The starting design was a 79-residue minibinder against a peptidase inhibitor family I36 protein from an unclassified Streptomyces.

Target sequence: MQVVRTFMGRAAALAAAAGAAVVLAGSPASASVGGFWSTTCNYGRGCLTLANGSGQGGPVWNLDGCGAGDVQDYFRSGQAHGNRVRVTYVNNTWDEIAPWTSRPLDGNNLAVWVYVYC

Starting binder: MTYEEFLREFYELLQKLSPEEAKEQLAQFRKEMREAARRNGIELEEGAGLFLFAARTPRNERIFAPVMARTLARLRAAL

In silico complex, binder last:
Amino acid sequence: MQVVRTFMGRAAALAAAAGAAVVLAGSPASASVGGFWSTTCNYGRGCLTLANGSGQGGPVWNLDGCGAGDVQDYFRSGQAHGNRVRVTYVNNTWDEIAPWTSRPLDGNNLAVWVYVYC
Amino acid sequence: MTYEEFLREFYELLQKLSPEEAKEQLAQFRKEMREAARRNGIELEEGAGLFLFAARTPRNERIFAPVMARTLARLRAAL
Repeated sequence: MQVVRTFMGRAAALAAAAGAAVVLAGSPASASVGGFWSTTCNYGRGCLTLANGSGQGGPVWNLDGCGAGDVQDYFRSGQAHGNRVRVTYVNNTWDEIAPWTSRPLDGNNLAVWVYVYC
Repeated sequence: MTYEEFLREFYELLQKLSPEEAKEQLAQFRKEMREAARRNGIELEEGAGLFLFAARTPRNERIFAPVMARTLARLRAAL
């Protein structure tokens, strides 16, 4: 698994701002969606809830922004507010969370990529 | 071992475990990293589904090396 590509997937925004090395080539998805851990899914955000364990702020990853992002964990459920969210797993299968729905995800499959449709 | 080398081996081993064990190992690793960071006054930056990130300094590498070593040993024993 390539942690370096995760950072490079955010090259358009991060290379300009973050002091990430100038060697970060822009990925095809020139910005990476970020987020934060919380105990809740904040209104207006797509969210992925860990199948086990917790991030520092809680087990719910609240997505921030549009487009592609890297993840590397198991999620048992997701909630989309106004934006469709696709979660892609390591075996190249995927689940989509329709706008304004919540649903179970494949918590037995390592999620590796997320896409937020805006 | 570097954190990047650890993560590569960690995810390779995780995918050989049952999903239930893999989820427990991820949760346990997060917990142990946060505890080591707290004990040593290190601020962690937690990304989406990524493991915890700390400034890559020789001191931090020394502090986290035992966590990484225990984690890989635990994963190998679980195979």

All complexes were computed models, and all binding outcomes were predictions drawn from them rather than measurements. Below, residues belong to the binder unless labelled as the target's.

The binder sat on the target through two helices and a loop. On helix 1, Y11 hydrogen-bonded to target Q72 and lay against target L110, while Q15 touched target V90. On helix 2, K23 and L26 rested on target Y74, and R30 formed a salt bridge with target D73. In the loop, the G47 backbone hydrogen-bonded to target W37, and A48 leaned on target W61.

## Candidate 1: Q15D and R30K

Against the starting design, Q15D with R30K was predicted to be far worse. Q15 had touched target V90 and R30 had paired with target D73, but the candidate found no reliable placement. Lysine kept the positive charge, whereas aspartate shortened a neutral side chain and made it acidic. Their effects could not be separated.

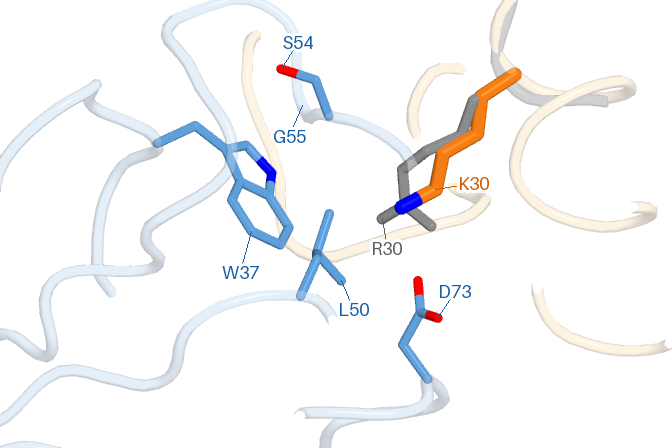
R30K overlaid on the earlier pose near target W37 and D73, with the old side chain gray, the new one orange and target residues blue. Here and below, any dashes link polar atoms that lie close in one sampled model; a bond that most other predictions lack is treated as absent in the text.

## Candidate 2: Y11S and A27L

The binder with Y11S and A27L was predicted to underperform the working design, still the starting sequence, by a wide margin. No dependable pose emerged. Serine probably could not replace the tyrosine's reach to target Q72 and L110, though leucine also added bulk where helix 2 met target N52.

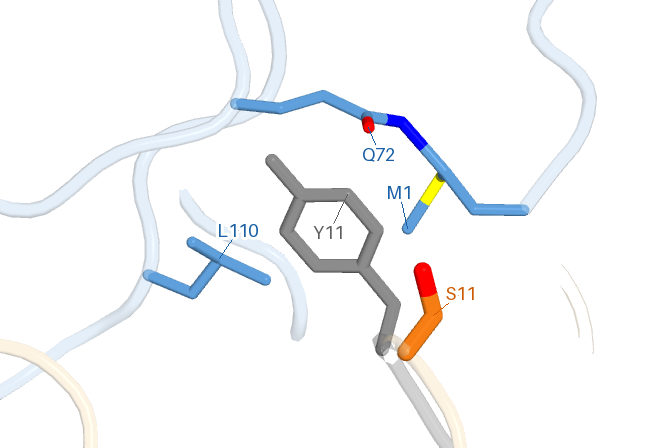
Y11S overlaid on the earlier pose, with target Q72 and L110.

## Candidate 3: L7M and L50I

After L7M and L50I, the complex was expected to form far less readily. L7 on helix 1 had no consistent target contact, and L50 in the loop only grazed target Q72. These sparse contacts did not explain why two conservative replacements left the pose unresolved.

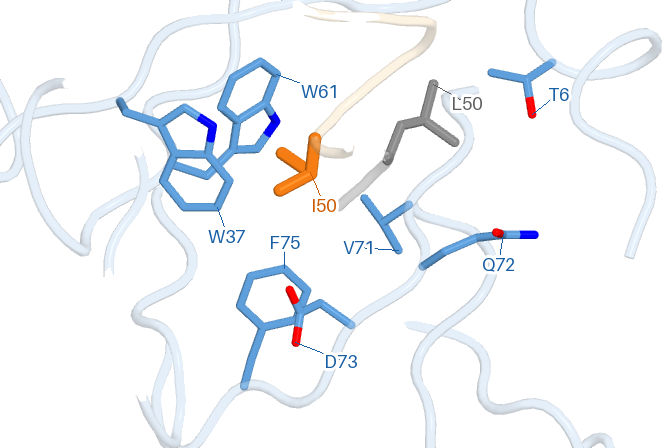
L50I overlaid on the earlier pose, with target V71, Q72 and D73.

## Candidate 4: Q15R

With Q15R in place, the modelled binder appeared to match the working design. In a different pose, arginine hydrogen-bonded to the backbone of target V90, a residue glutamine had rested against. Another long, flexible polar side chain seemed acceptable here, but it was not kept.

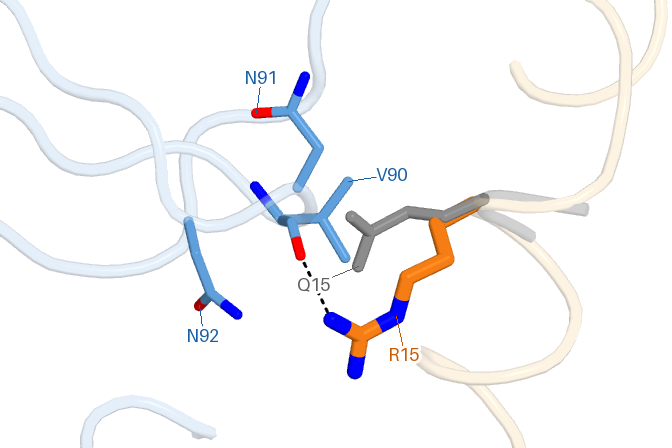
Q15R near target V90, N91 and N92, with the old binder overlaid on the new pose.

## Candidate 5: L7F and A48F

L7F and A48F rendered the binder much less sticky toward the target in the prediction. Its placement became uncertain. A phenyl ring may have crowded the spot where the methyl group of A48 met target W61, although the replacement on helix 1 could also have contributed.

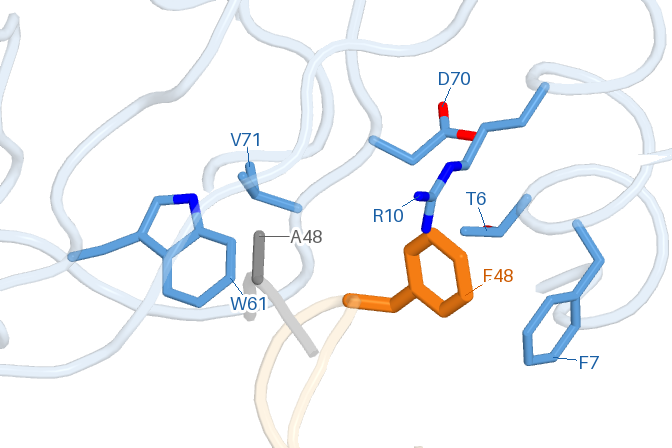
A48F overlaid on the earlier pose, with target F7, W61 and V71.

## Candidate 6: Q15D and G47L

The Q15D and G47L variant lost a great deal of predicted affinity. It had no settled pose. Glycine allows backbone shapes that leucine disfavors, so G47L may have disturbed the loop's hydrogen bond to target W37. Aspartate near target V90, shared with candidate 1, was also a suspect.

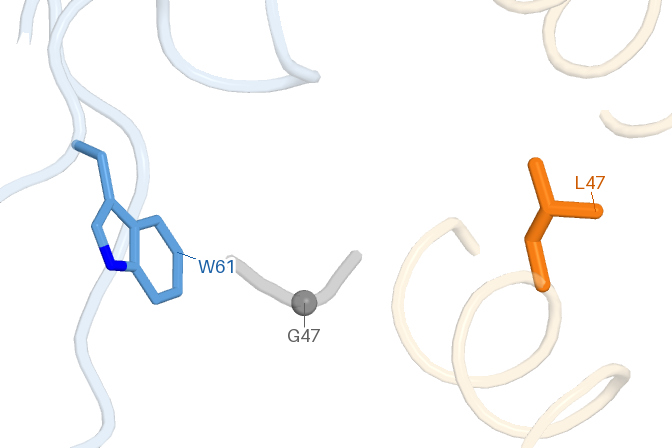
G47L overlaid on the earlier pose beside target W61.

## Candidate 7: A48N

Compared with the working design, A48N was computed to be better. The pose shifted: this loop position traded contact with target W61 for target F7, and R30 gained contact with target W37. The benefit may have come from that repositioning as much as from the amide itself. A48N entered the working design.

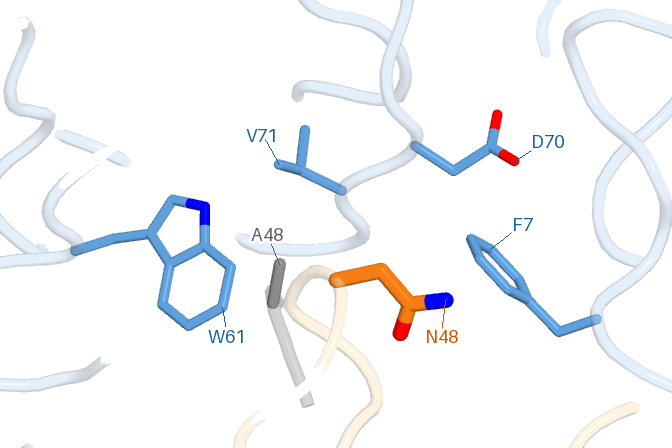
A48N with target F7, W61, D70 and V71.

## Candidate 8: R30K and N48S

The binder with R30K and N48S was predicted to outbind the working design. Lysine gave up arginine's contact with target W37, kept the salt bridge to target D73 and added a hydrogen bond to the backbone of target Q72. Position 48 left target F7 for target V71 and hydrogen-bonded to target D73 and the target Q72 backbone, suggesting that a small hydroxyl side chain suited this polar patch.

As the pose shifted, Y11 also reached target V90 and V112. Both replacements were carried forward, with their separate contributions unknown.

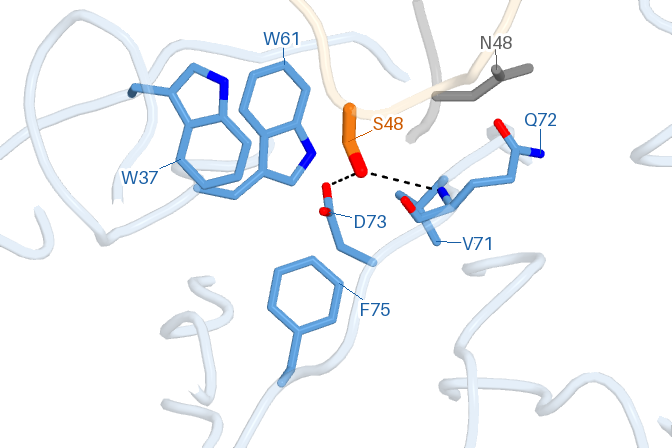
N48S near target V71, Q72 and D73, with the old binder overlaid on the new pose.

## Candidate 9: Q15Y

After Q15Y, the complex was expected to form much less readily. Glutamine had rested on target V90, whereas the tyrosine candidate could not be placed reliably. Since arginine had been tolerated earlier, the rigid ring seemed a likelier obstacle than size alone.

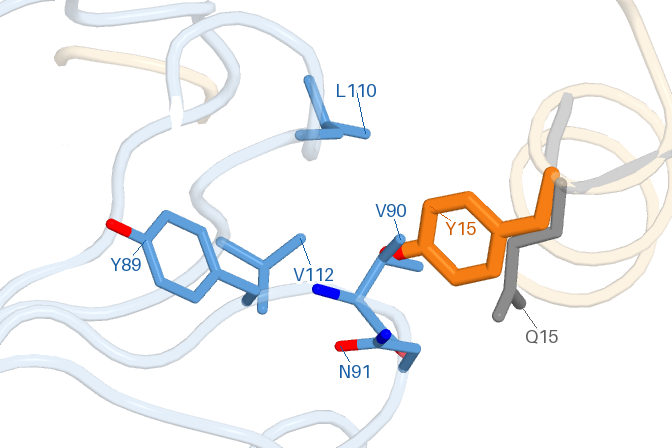
Q15Y overlaid on the earlier pose, with target V90, N91 and L110.

## Candidate 10: L7R and L26F

With L7R and L26F in place, the binder appeared to equal the working design in predicted binding. Position 7 still had no regular partner. On helix 2, F26 extended leucine's contact with target Y74 to target Q72, D73 and L110, but K23 and K30 lost hydrogen bonds to the target backbone as the pose moved. The gains and losses may have cancelled, and the pair was set aside.

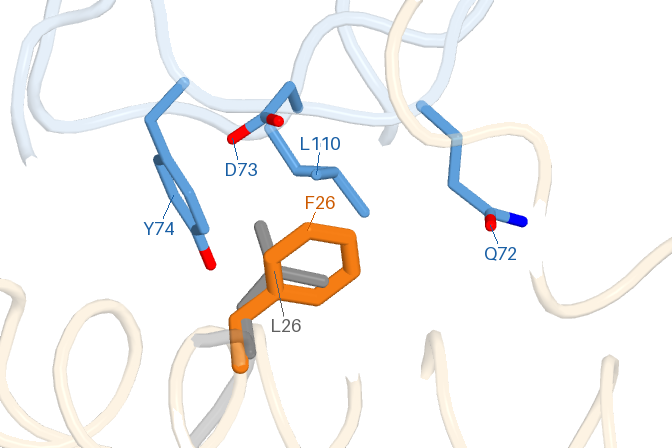
L26F near target Q72, D73, Y74 and L110, with the old binder overlaid on the new pose.

## Candidate 11: A27L and F53K

A27L and F53K made the modelled binder far less sticky toward the target. In the working design, neither A27 on helix 2 nor F53 in the loop held a persistent target contact, and their replacements made none. The pose shifted, but the contacts did not account for the loss.

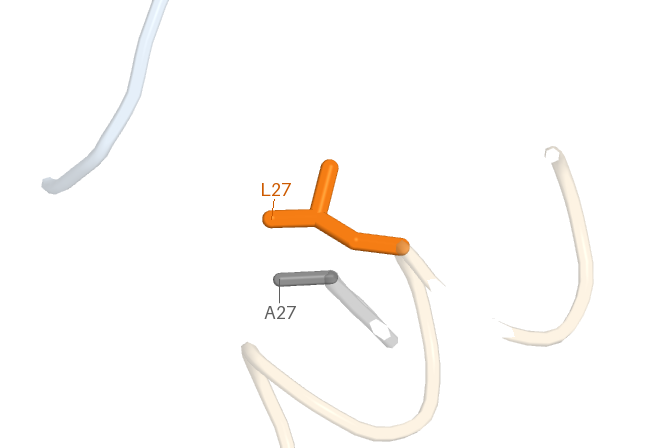
A27L, with no target residue close enough to be drawn.

## Candidate 12: E46A and A55V

The E46A and A55V variant roughly kept the predicted affinity of the working design. E46 had lain against target W37, while alanine only brushed target W37, Q56 and W61. Position 55, also in the loop, engaged nothing consistently before or after. The glutamate side chain seemed dispensable at this stage, but neither replacement was adopted.

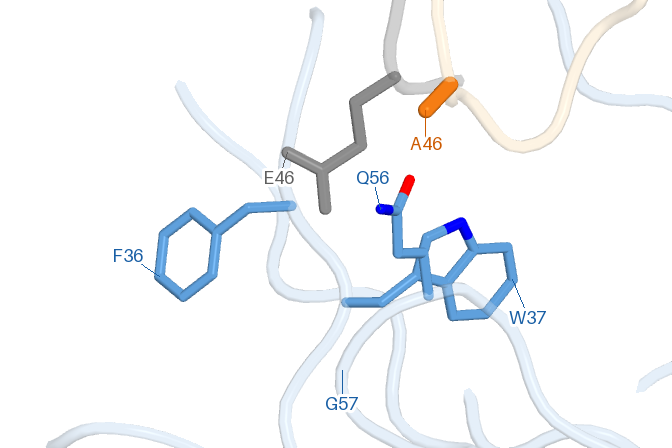
E46A with target F36, W37, Q56 and G57.

## Candidate 13: L7R and L52P

Set against the working design, L7R with L52P was predicted to be better. Neither new residue held a lasting target contact, and proline gave up leucine's contact with target D70. Nearby, however, the G47 backbone gained a hydrogen bond to target W37. S48 also touched that tryptophan and now used its own backbone to bond to the backbone of target Q72.

Proline restricts backbone motion and may have favored this loop shape, though neither replacement was tested alone. Both joined the working design.

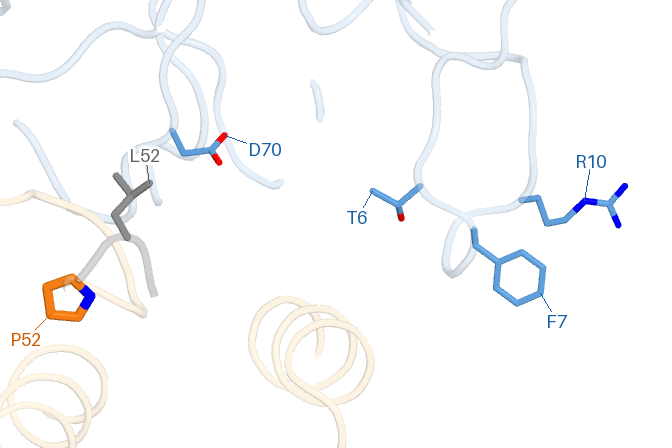
L52P with target T6, F7, R10 and D70.

## Candidate 14: Y11I

After Y11I, the complex was predicted to form far less readily. Isoleucine still touched target Q72 and L110, but lost tyrosine's hydrogen bond to the former and its reach to target V90 and V112. The pose moved, and the loop lost hydrogen bonds to target W37. Hydrophobicity alone seemed insufficient here without the ring and its hydroxyl.

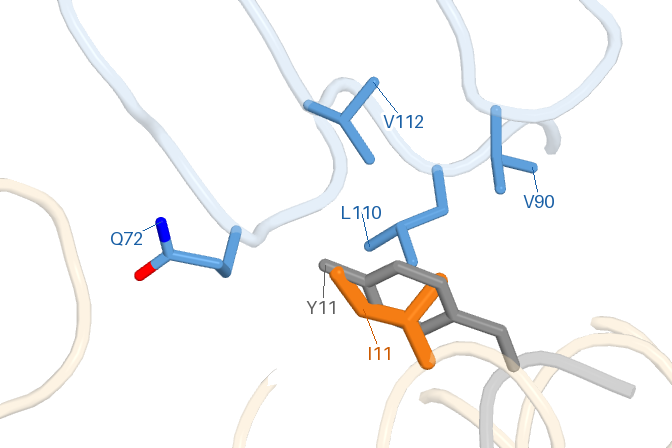
Y11I with target Q72, V90, L110 and V112.

## Candidate 15: R8K and L50I

With R8K and L50I in place, the modelled binder appeared to underperform the working design. Position 8 on helix 1 had no stable target contact either way. I50 kept the backbone hydrogen bond to target Q72 but lost leucine's packing against it, while E46 let go of target W37 and S48 lost its backbone pairing with target Q72. Branching close to the backbone may have distorted the loop, which would also fit candidate 3, although L50I was paired both times.

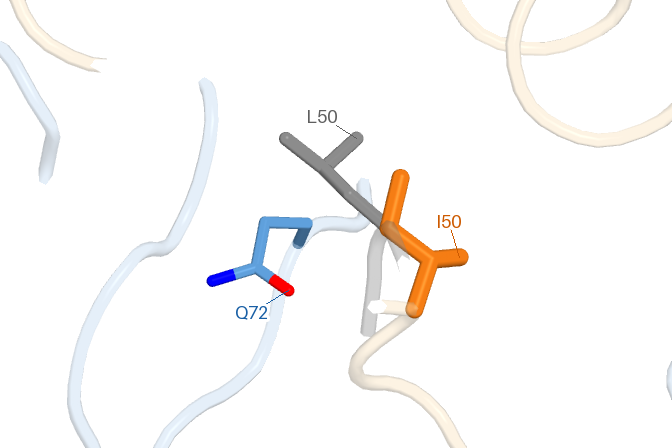
L50I beside target Q72.

## Candidate 16: E4R and E46D

E4R and E46D left the binder about as sticky as the working design in the prediction. Position 4 on helix 1 stayed outside the interface. The shorter D46 lost glutamate's contact with target F36 but still engaged target W37, and added packing and a hydrogen bond at target Q56. The exchange looked even, and the working design was unchanged.

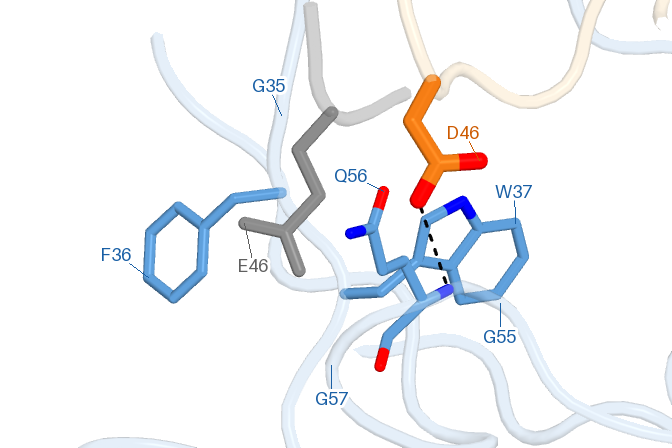
E46D with target F36, W37 and Q56.

## Candidate 17: R7Y

The R7Y variant suffered a large loss of predicted affinity. Arginine had no regular target partner, and tyrosine merely skimmed target Q72, while the pose shifted and E46 stopped resting on target W37. The ring may have nudged the binder out of position, but the contacts did not explain so large an effect. R7 was retained.

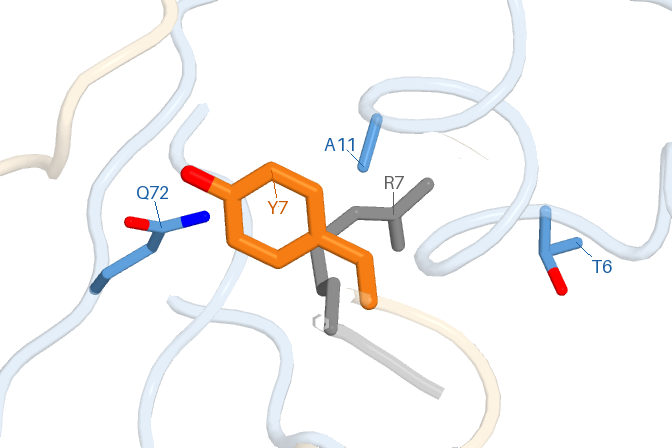
R7Y with target T6, A11 and Q72.

## The resulting design

The best design was candidate 13, which carried L7R, R30K, A48S (by way of A48N) and L52P. It was predicted to bind far better than the start, with a confidently modelled interface.

Final binder: MTYEEFRREFYELLQKLSPEEAKEQLAQFKKEMREAARRNGIELEEGSGLFPFAARTPRNERIFAPVMARTLARLRAAL

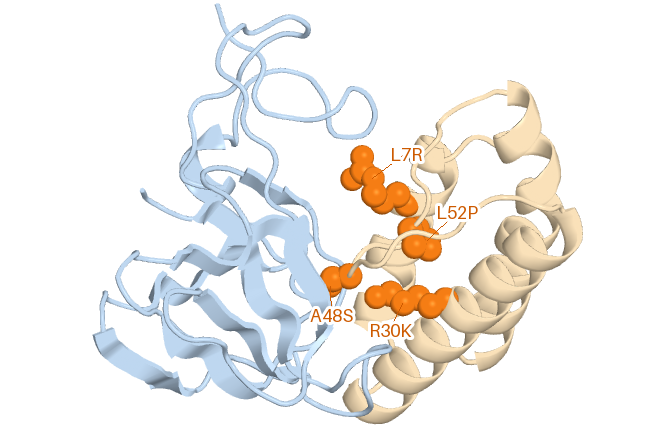
The whole final complex, with the target pale blue, the binder pale orange and side chains that differ from the start as orange spheres.

## What the predictions favored

The predictions favored a binder that converged on target Q72 and D73 from both helices and the loop. On helix 1, they preferred tyrosine at position 11, hydrogen-bonding to target Q72 while covering target V90, L110 and V112, and a flexible polar residue, glutamine or arginine, at 15. On helix 2, the favored arrangement had a positive charge at 30 facing target D73, with K23 and L26 on target Y74. K23 also hydrogen-bonded to target G107 and N108 but was never varied.

In the loop, the best models combined glycine at 47, a small hydrogen-bonding serine at 48, leucine at 50 and proline at 52, presenting backbone groups to target W37 and Q72. Position 46 was more forgiving, accepting alanine or aspartate.

The clearest replacements to avoid, each tested alone, were isoleucine at 11 and tyrosine at 7 or 15. Serine at 11, aspartate at 15, leucine at 27 or 47, phenylalanine at 48, isoleucine at 50 and lysine at 53 were suspect only as members of pairs. Positions without a steady target contact were not automatically safe to change, and broader packing at 26 came with no predicted gain when hydrogen bonds were lost elsewhere.